Q: An isoleucine on a helix of the target, a TIGR02391 family protein from Pseudomonadota, offers a hydrophobic foothold among charged residues. How does this 64-residue minibinder sit on it?

Target: MGRLNAALEARAVHDEVFVYCREELLQENCFHAVFEATKGIGERIRILSGLTFDGVDLITKVLLGQSPVLAIAPLSTDSERSEQKGLANLLIGLFGAVRNPLAQTPKTVWPMTEQDALDILTLISLLQRKIDHVRKIT

Starting binder: ERFMSPEGQRRLREGIAGNSIEILENALELADLYLKAAEGNPRLEAHRQIEYDIVAERLRRARQ

The two are predicted to dock like this:
Amino acid sequence: MGRLNAALEARAVHDEVFVYCREELLQENCFHAVFEATKGIGERIRILSGLTFDGVDLITKVLLGQSPVLAIAPLSTDSERSEQKGLANLLIGLFGAVRNPLAQTPKTVWPMTEQDALDILTLISLLQRKIDHVRKIT
Amino acid sequence: ERFMSPEGQRRLREGIAGNSIEILENALELADLYLKAAEGNPRLEAHRQIEYDIVAERLRRARQ
């Protein structure tokens, strides 16, 4: 029964989440669904920015510093700059707390529940929606 | 079934619209790599094909 898939559909989760993990969701493979969806964020940012870095290096180069490559706002106010840093911190946290452990931990050691997967995929959905608003800074 | 939606396509076009030729060339190489890596997954392959086509079209326009 694709119970996780149905819950995600009911929440109107971002389409980019489904693109990366559709087959895993149909097979109720929570571990791999989360892993694939997490990889998808980095892949989308690399296409938008043209940069080939990964993980923290990618986020730092793209969103942080004096001359970020992508921005969610003009970055002309303290609030906008704070929101930009907040997005970067969430993405770094996602890689450190979710993607990296999943890549290095055998599935039998990481007993991901359906609720864990729902929560993480919903977080990824929020992050994908924020990425929808990024623009190249020129 | 779930290819890149019309909204997703619009957002990608907007997101790369201001990119330089060098950045677009890098993005096309990435899009090609991701498309090849999607072999055997028809839904992801269709999504990656649309992504590739959008980047390639933008690059062609930038070079004119």
């Amino acid at each position: 029964m694709g119970r996780l898939n149905a819950a995600l559909e009911a929440r109107a989760v971002h389409d980019e989440v489904f693109v990366y993990c559709r087959e895993e969701l149909l097979q109720e493979n929570c571990f791999h669904a989360v892993f694939e969806a997490t990889k998808g964020i980095g892949e989308r940012i690399r296409i938008l920015s043209g940069l080939t870095f990964d993980g923290v290096d990618l986020i730092t180069k793209v969103l942080l510093g004096q001359s970020p490559v992508l921005a969610i706002a003009p970055l002309s106010t303290d609030s906008e700059r704070s929101e930009q840093k907040g997005l970067a911190n969430l993405l770094i946290g996602l890689f450190g707390a979710v993607r990296n452990p999943l890549a290095q931990t055998p599935k039998t050691v990481w007993p991901m529940t359906e609720q864990d997967a729902l929560d993480i995929l919903t977080l990824i959905s929020l992050l994908q929606r924020k990425i929808d608003h990024v623009r190249k800074i020129t | 079934e779930r290819f890149m939606s019309p909204e997703g396509q619009r957002r990608l076009r907007e997101g790369i619209a201001g990119n330089s030729i060098e950045i677009l060339e890098n993005a096309l190489e990435l899009a090609d790599l991701y498309l090849k890596a999607a072999e055997g997954n028809p839904r992801l392959e269709a999504h990656r094909q649309i992504e590739y086509d959008i980047v390639a079209e933008r690059l062609r326009r930038a070079r004119q």

A: The binder's Tyr34 and Glu51, on helices 2 and 3, rest against that residue, Ile47. All structures and binding outcomes here are computational estimates, and none has been measured.

Q: Binder Ile23, in helix 2, grazes target Ser49, Gly50 and Lys136, while Arg43, in helix 3, leans on target Arg22. Do I23E and R43D compromise recognition?

A: Yes, predicted recognition suffers badly. No reliable pose emerges, so contacts cannot explain why.

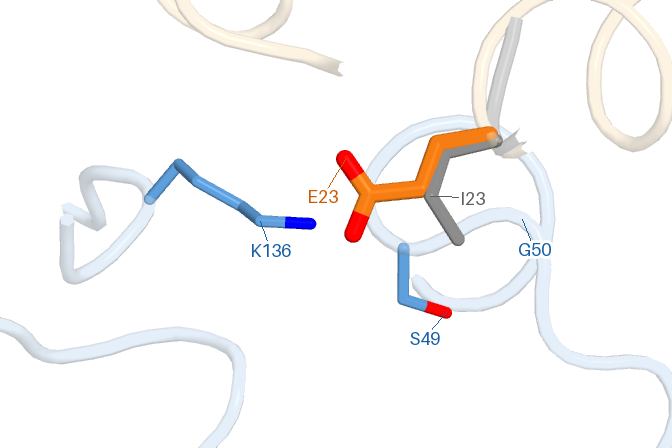
I23E overlaid on the starting pose near target Ser49, Gly50 and Lys136, with the old side chain gray, the new orange and target residues blue. Dashes in these pictures mark polar contacts in a single prediction; the discussion ignores those that don't recur across predictions.

Q: Binder Phe3 and Ala37 have no steady target partners. Do F3Y and A37E, combined with R43D, leave affinity intact?

A: No, predicted affinity drops sharply. Without a dependable pose, no single mutation can be blamed.

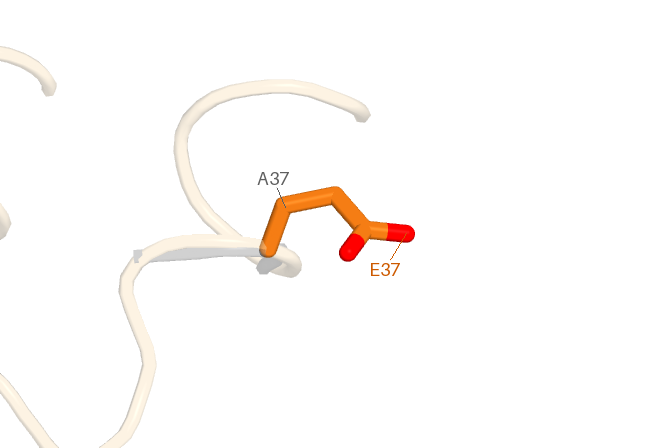
A37E overlaid on the starting pose, with no target residue close enough to draw.

Q: Binder Arg11 forms a salt bridge with target Asp132, Leu12 brushes target Ile47 and Leu48, and Ala31 skims Ile47. Are R11K, L12Q and A31L expected to increase affinity?

A: No, a large decrease is expected, with no trustworthy pose. Making Leu12 polar or enlarging Ala31 might disturb the binder's own packing.

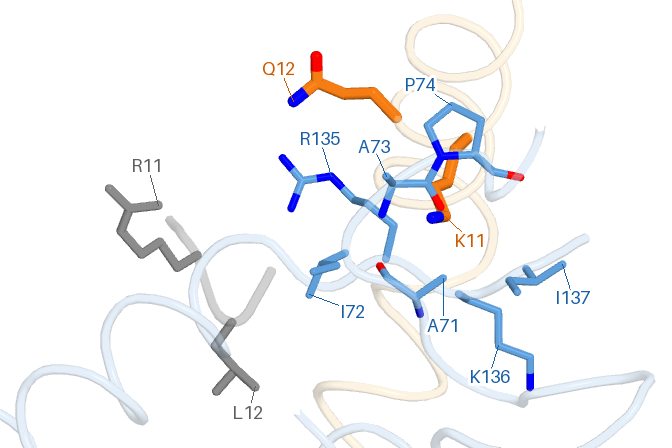
L12Q and R11K overlaid on the starting pose near target Ile72, Pro74, Arg135 and Lys136.

Q: Binder Glu1 makes no lasting target contact. Does E1M, together with I23E and R43D, compromise recognition?

A: No, predicted recognition improves greatly, and this variant becomes the parent sequence for further mutations. Binder Glu23 and Asp43 form salt bridges with target Lys136 and Arg22, respectively. Matching charges plausibly helps, yet the same pair fares badly without E1M. Met1 has no steady partner, so contacts leave its effect unexplained.

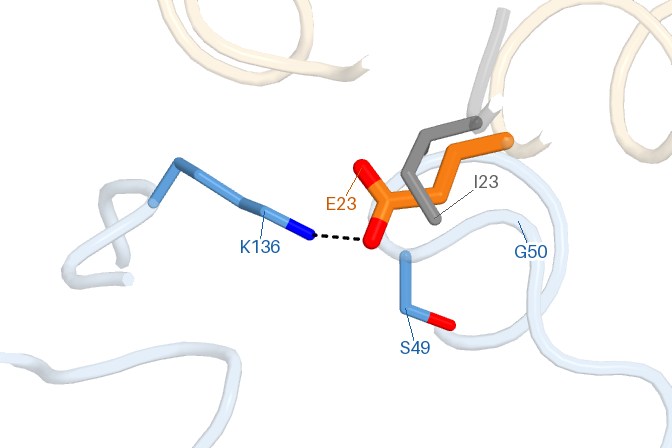
I23E beside target Ser49, Gly50 and Lys136.

Q: Binder Tyr34 lies against target Glu43 and Ile47 and hydrogen-bonds to Arg46. Does Y34N leave affinity intact?

A: No, computed affinity falls steeply. The binder sits differently, with Asn34 only grazing target Glu16, Arg44, Ile47 and Leu48. Asparagine probably lacks the ring's reach and packing surface.

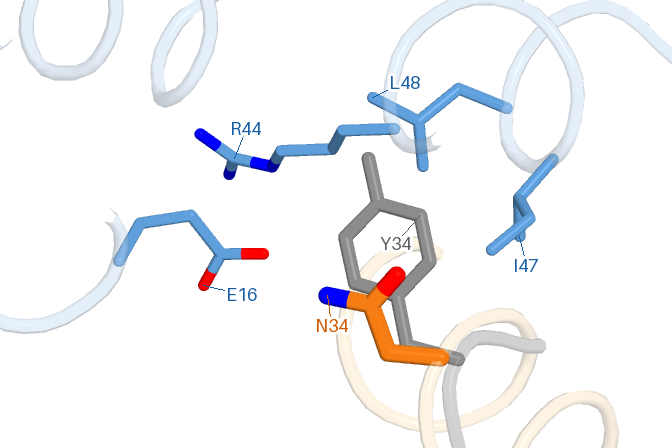
Y34N near target Glu16, Arg44, Ile47 and Leu48, with the old binder overlaid on the new pose.

Q: Binder Leu30 rests on target Arg46. Binder Ile16 and Val55 brush target Ile47, and Ile16 also skims Leu48. Are I16M, L30V and V55A expected to increase affinity?

A: No, a large decrease is expected, and the pose is uncertain. Shortening two hydrophobic side chains may cost packing, though no mutation is isolated.

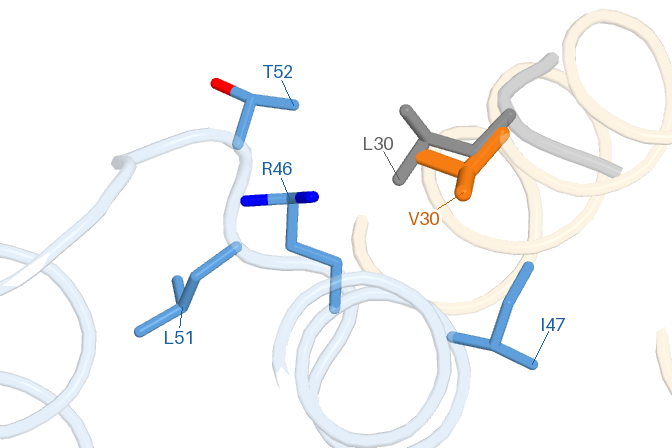
L30V overlaid on the parent pose near target Arg46, Ile47, Leu51 and Thr52.

Q: Binder Glu23 pairs with target Lys136. Does E23Y compromise recognition?

A: Yes, severely, in the prediction. Tyr23 settles against target Leu51, which apparently cannot make up for the lost charge pair.

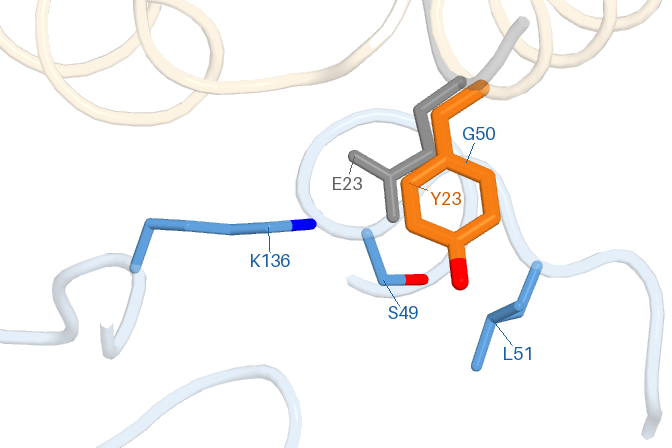
E23Y beside target Ser49, Gly50, Leu51 and Lys136.

Q: Binder His47, in helix 3, touches target Val19. Does H47Q leave affinity intact?

A: No, modelled affinity drops sharply. Gln47 still touches Val19, so the contacts do not account for the loss.

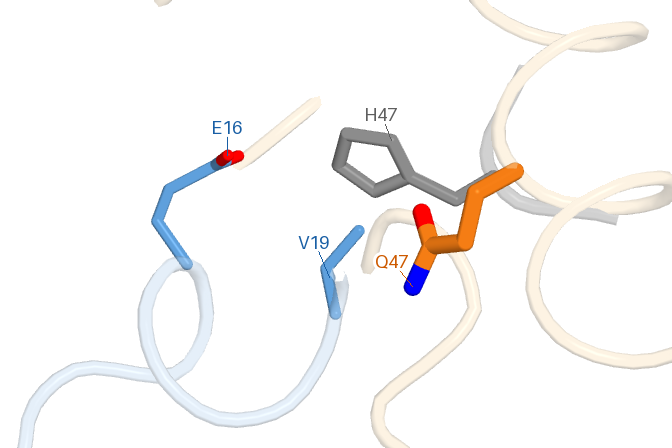
H47Q beside target Glu16 and Val19.

Q: Binder Arg2 pairs with target Glu9 and touches Phe18, Glu14 pairs with target Arg135, and Glu51 rests on target Ile47. Are R2F, E14R and E51G expected to increase affinity?

A: No, a large decrease is expected. Phe2 meets target Phe18 and Arg22, Arg14 hydrogen-bonds to the backbone of target Asp132, and Gly51 has no steady contact. The lost salt bridges and packing may all contribute.

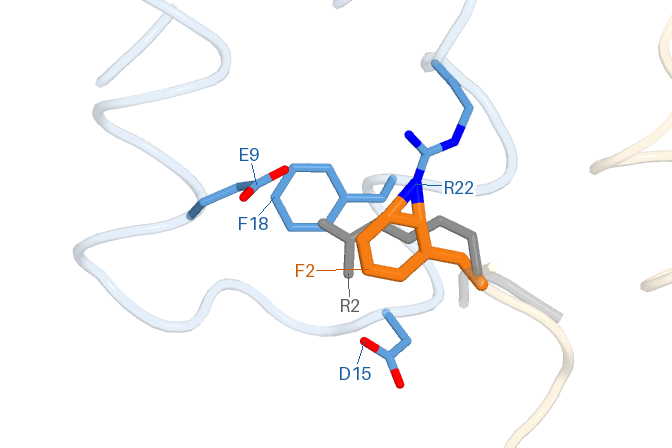
R2F beside target Glu9, Asp15, Phe18 and Arg22.

Q: Binder Ala27, in helix 2, sits against target Ile47, while Ile16 skims target Ile47 and Leu48. Do I16M and A27I compromise recognition?

A: Yes, predicted recognition is much poorer. Met16 loses touch, Ile27 meets target Gly50, and binder Leu30 reaches Ile47. Binder Asn19 and Asn26 lose their hydrogen bonds to the target backbone at Leu48 and Gly50. Extra bulk at position 27 may pry these apart, although I16M could share the blame.

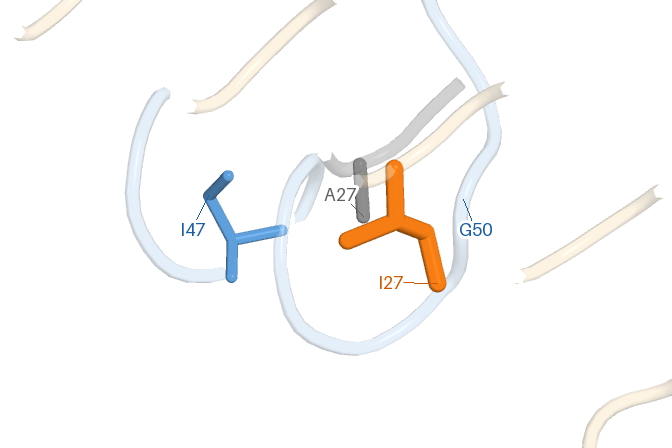
A27I beside target Ile47 and Gly50.

Q: Binder Leu30 contacts target Arg46, Ala31 grazes target Ile47, and Asp43 pairs with target Arg22. Do L30P, A31G and D43N leave affinity intact?

A: No, predicted affinity plunges, and no convincing pose appears. Proline and glycine may destabilize helix 2, while asparagine removes a charge.

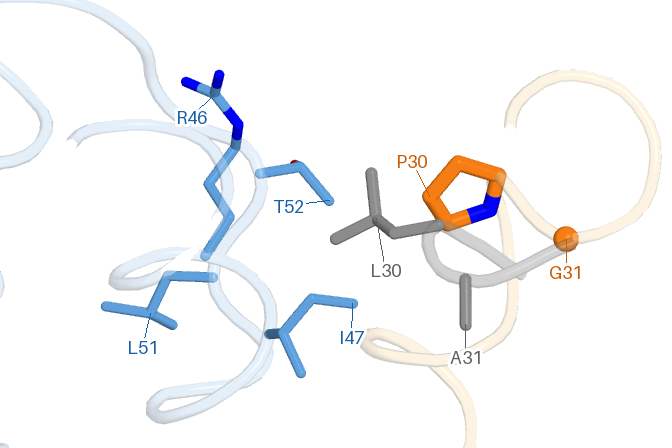
L30P and A31G overlaid on the parent pose near target Arg46, Ile47, Leu51 and Thr52.

Q: Binder Arg11, in helix 1, and Asn19, in a loop, hydrogen-bond to the target backbone at Asp132 and Leu48, respectively. Are R11Y and N19V expected to increase affinity?

A: No, a large decrease is expected, with the pose unresolved. Valine's side chain cannot hydrogen-bond, which may matter, but so may losing the arginine.

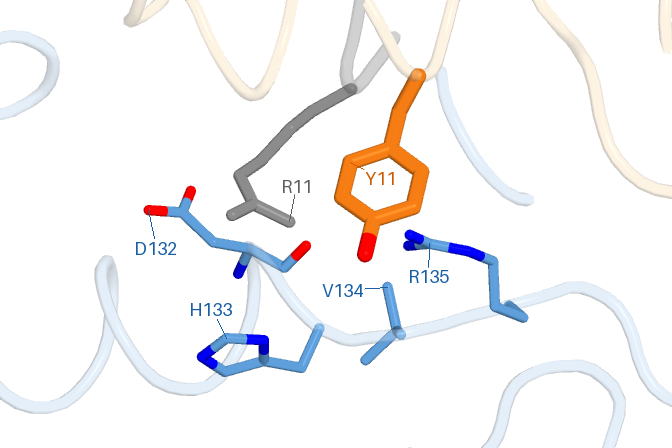
R11Y overlaid on the parent pose near target Asp132, His133, Val134 and Arg135.

Q: Neither Phe3, in the binder's opening loop, nor Gln49, in helix 3, steadily touches the target. Do F3Y and Q49A compromise recognition?

A: No, predicted recognition improves, and both join the parent sequence. Neither new residue holds a target contact, so the interface offers no direct explanation.

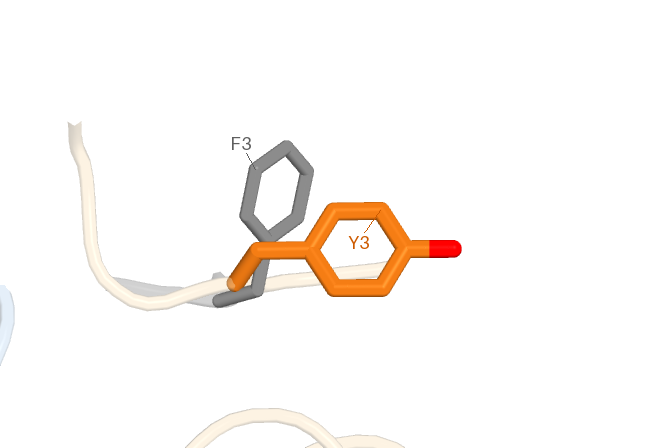
F3Y, with no target residue close enough to draw.

Q: Binder Glu23 still pairs with target Lys136, and Tyr34 engages target Glu43, Arg46 and Ile47. Do E23A and Y34H leave affinity intact?

A: No, computed affinity drops. Ala23 merely brushes target Ser49 and Gly50, and His34 keeps the packing without the Arg46 hydrogen bond. Binder Asn26 gains contact with target Thr52, and Arg48 a salt bridge to target Glu16, apparently too little to compensate.

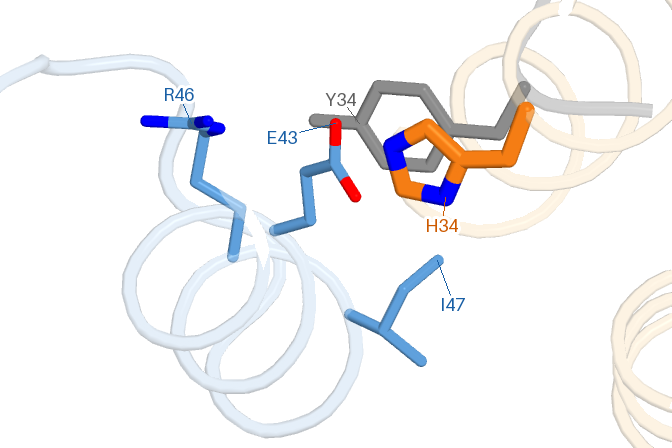
Y34H beside target Glu43, Arg46 and Ile47.

Q: Binder Arg48, in helix 3, hydrogen-bonds to target Tyr20 and pairs with Glu43. Is R48K expected to increase affinity?

A: Yes, an increase is expected, and R48K enters the parent sequence. Lys48 keeps both interactions and also nestles against Tyr20, suggesting that the slimmer cation fits better.

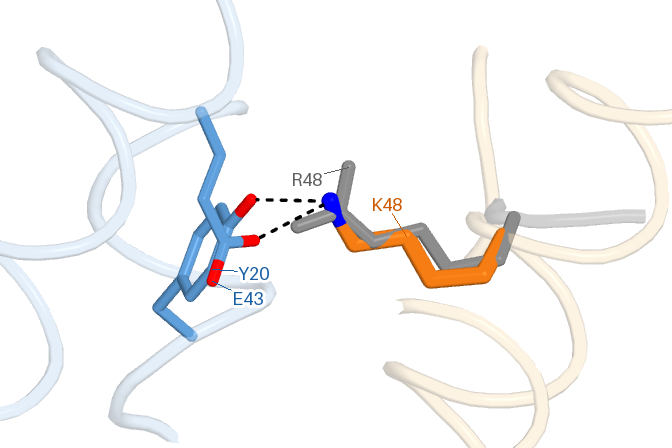
R48K beside target Tyr20 and Glu43.

Q: In this parent sequence, Gly15 grazes target Leu48, and Asp43 only skims target Val19 and Arg22. Do G15F and D43F compromise recognition?

A: Yes, modelled recognition deteriorates greatly. Phe15 meets target His133 and Phe43 meets Arg22, but the pose shifts. Binder Ile16 loses its packing against target Leu48, and Tyr34 its hydrogen bond to target Arg46. The added rings may displace the binder.

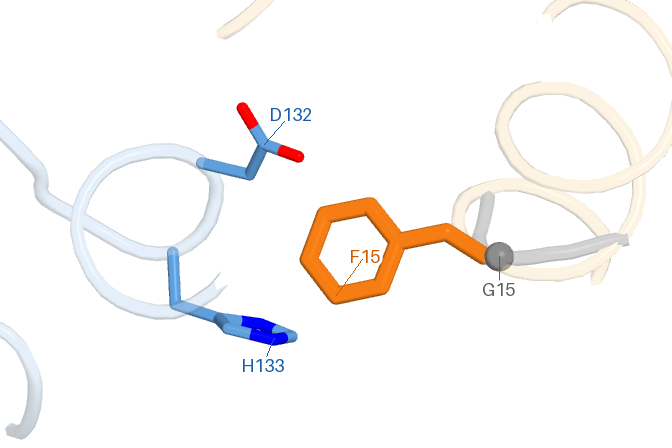
G15F near target Asp132 and His133, with the old binder overlaid on the new pose.

Q: Which variant ranks highest overall?

A: The one carrying E1M, F3Y, I23E, R43D, R48K and Q49A, predicted to bind far better than the start, with a confidently modelled interface: MRYMSPEGQRRLREGIAGNSIEELENALELADLYLKAAEGNPDLEAHKAIEYDIVAERLRRARQ

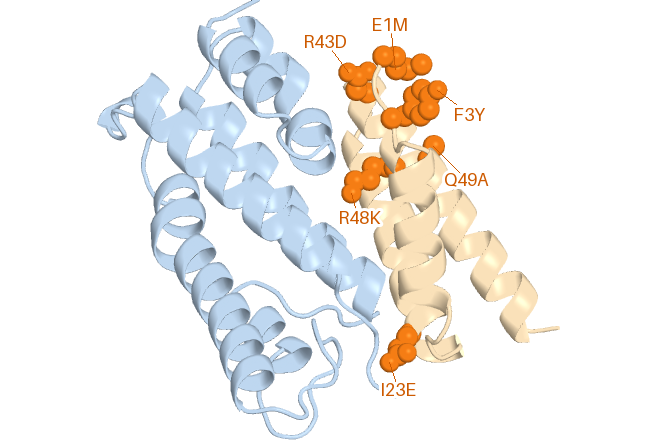
The whole final complex, with the target pale blue, the binder pale orange and side chains that differ from the start as orange spheres.

Q: What does this target want from a binder?

A: The predictions favor covering target Ile47 and Arg46 with tyrosine at binder position 34, supported by a small Ala27, Leu30 and Glu51. Beside them, binder Asn19 and Asn26 offer amides to the target backbone. Of these, only Tyr34 is tested alone. On helix 3, histidine at 47 and lysine at 48 suit target Val19, Tyr20 and Glu43.

Around that center, the predictions favor complementary charges: binder Glu23 for target Lys136 and, less certainly, binder Arg2, Arg11 and Glu14 for target Glu9, Asp132 and Arg135. Met1 and the Tyr3 and Ala49 combination are favored for reasons the contacts do not reveal. The predictions argue against shrinking Tyr34 or removing Glu23's charge and, on the evidence of combined mutations only, against bulk at binder positions 15 and 27 or helix breakers in helix 2.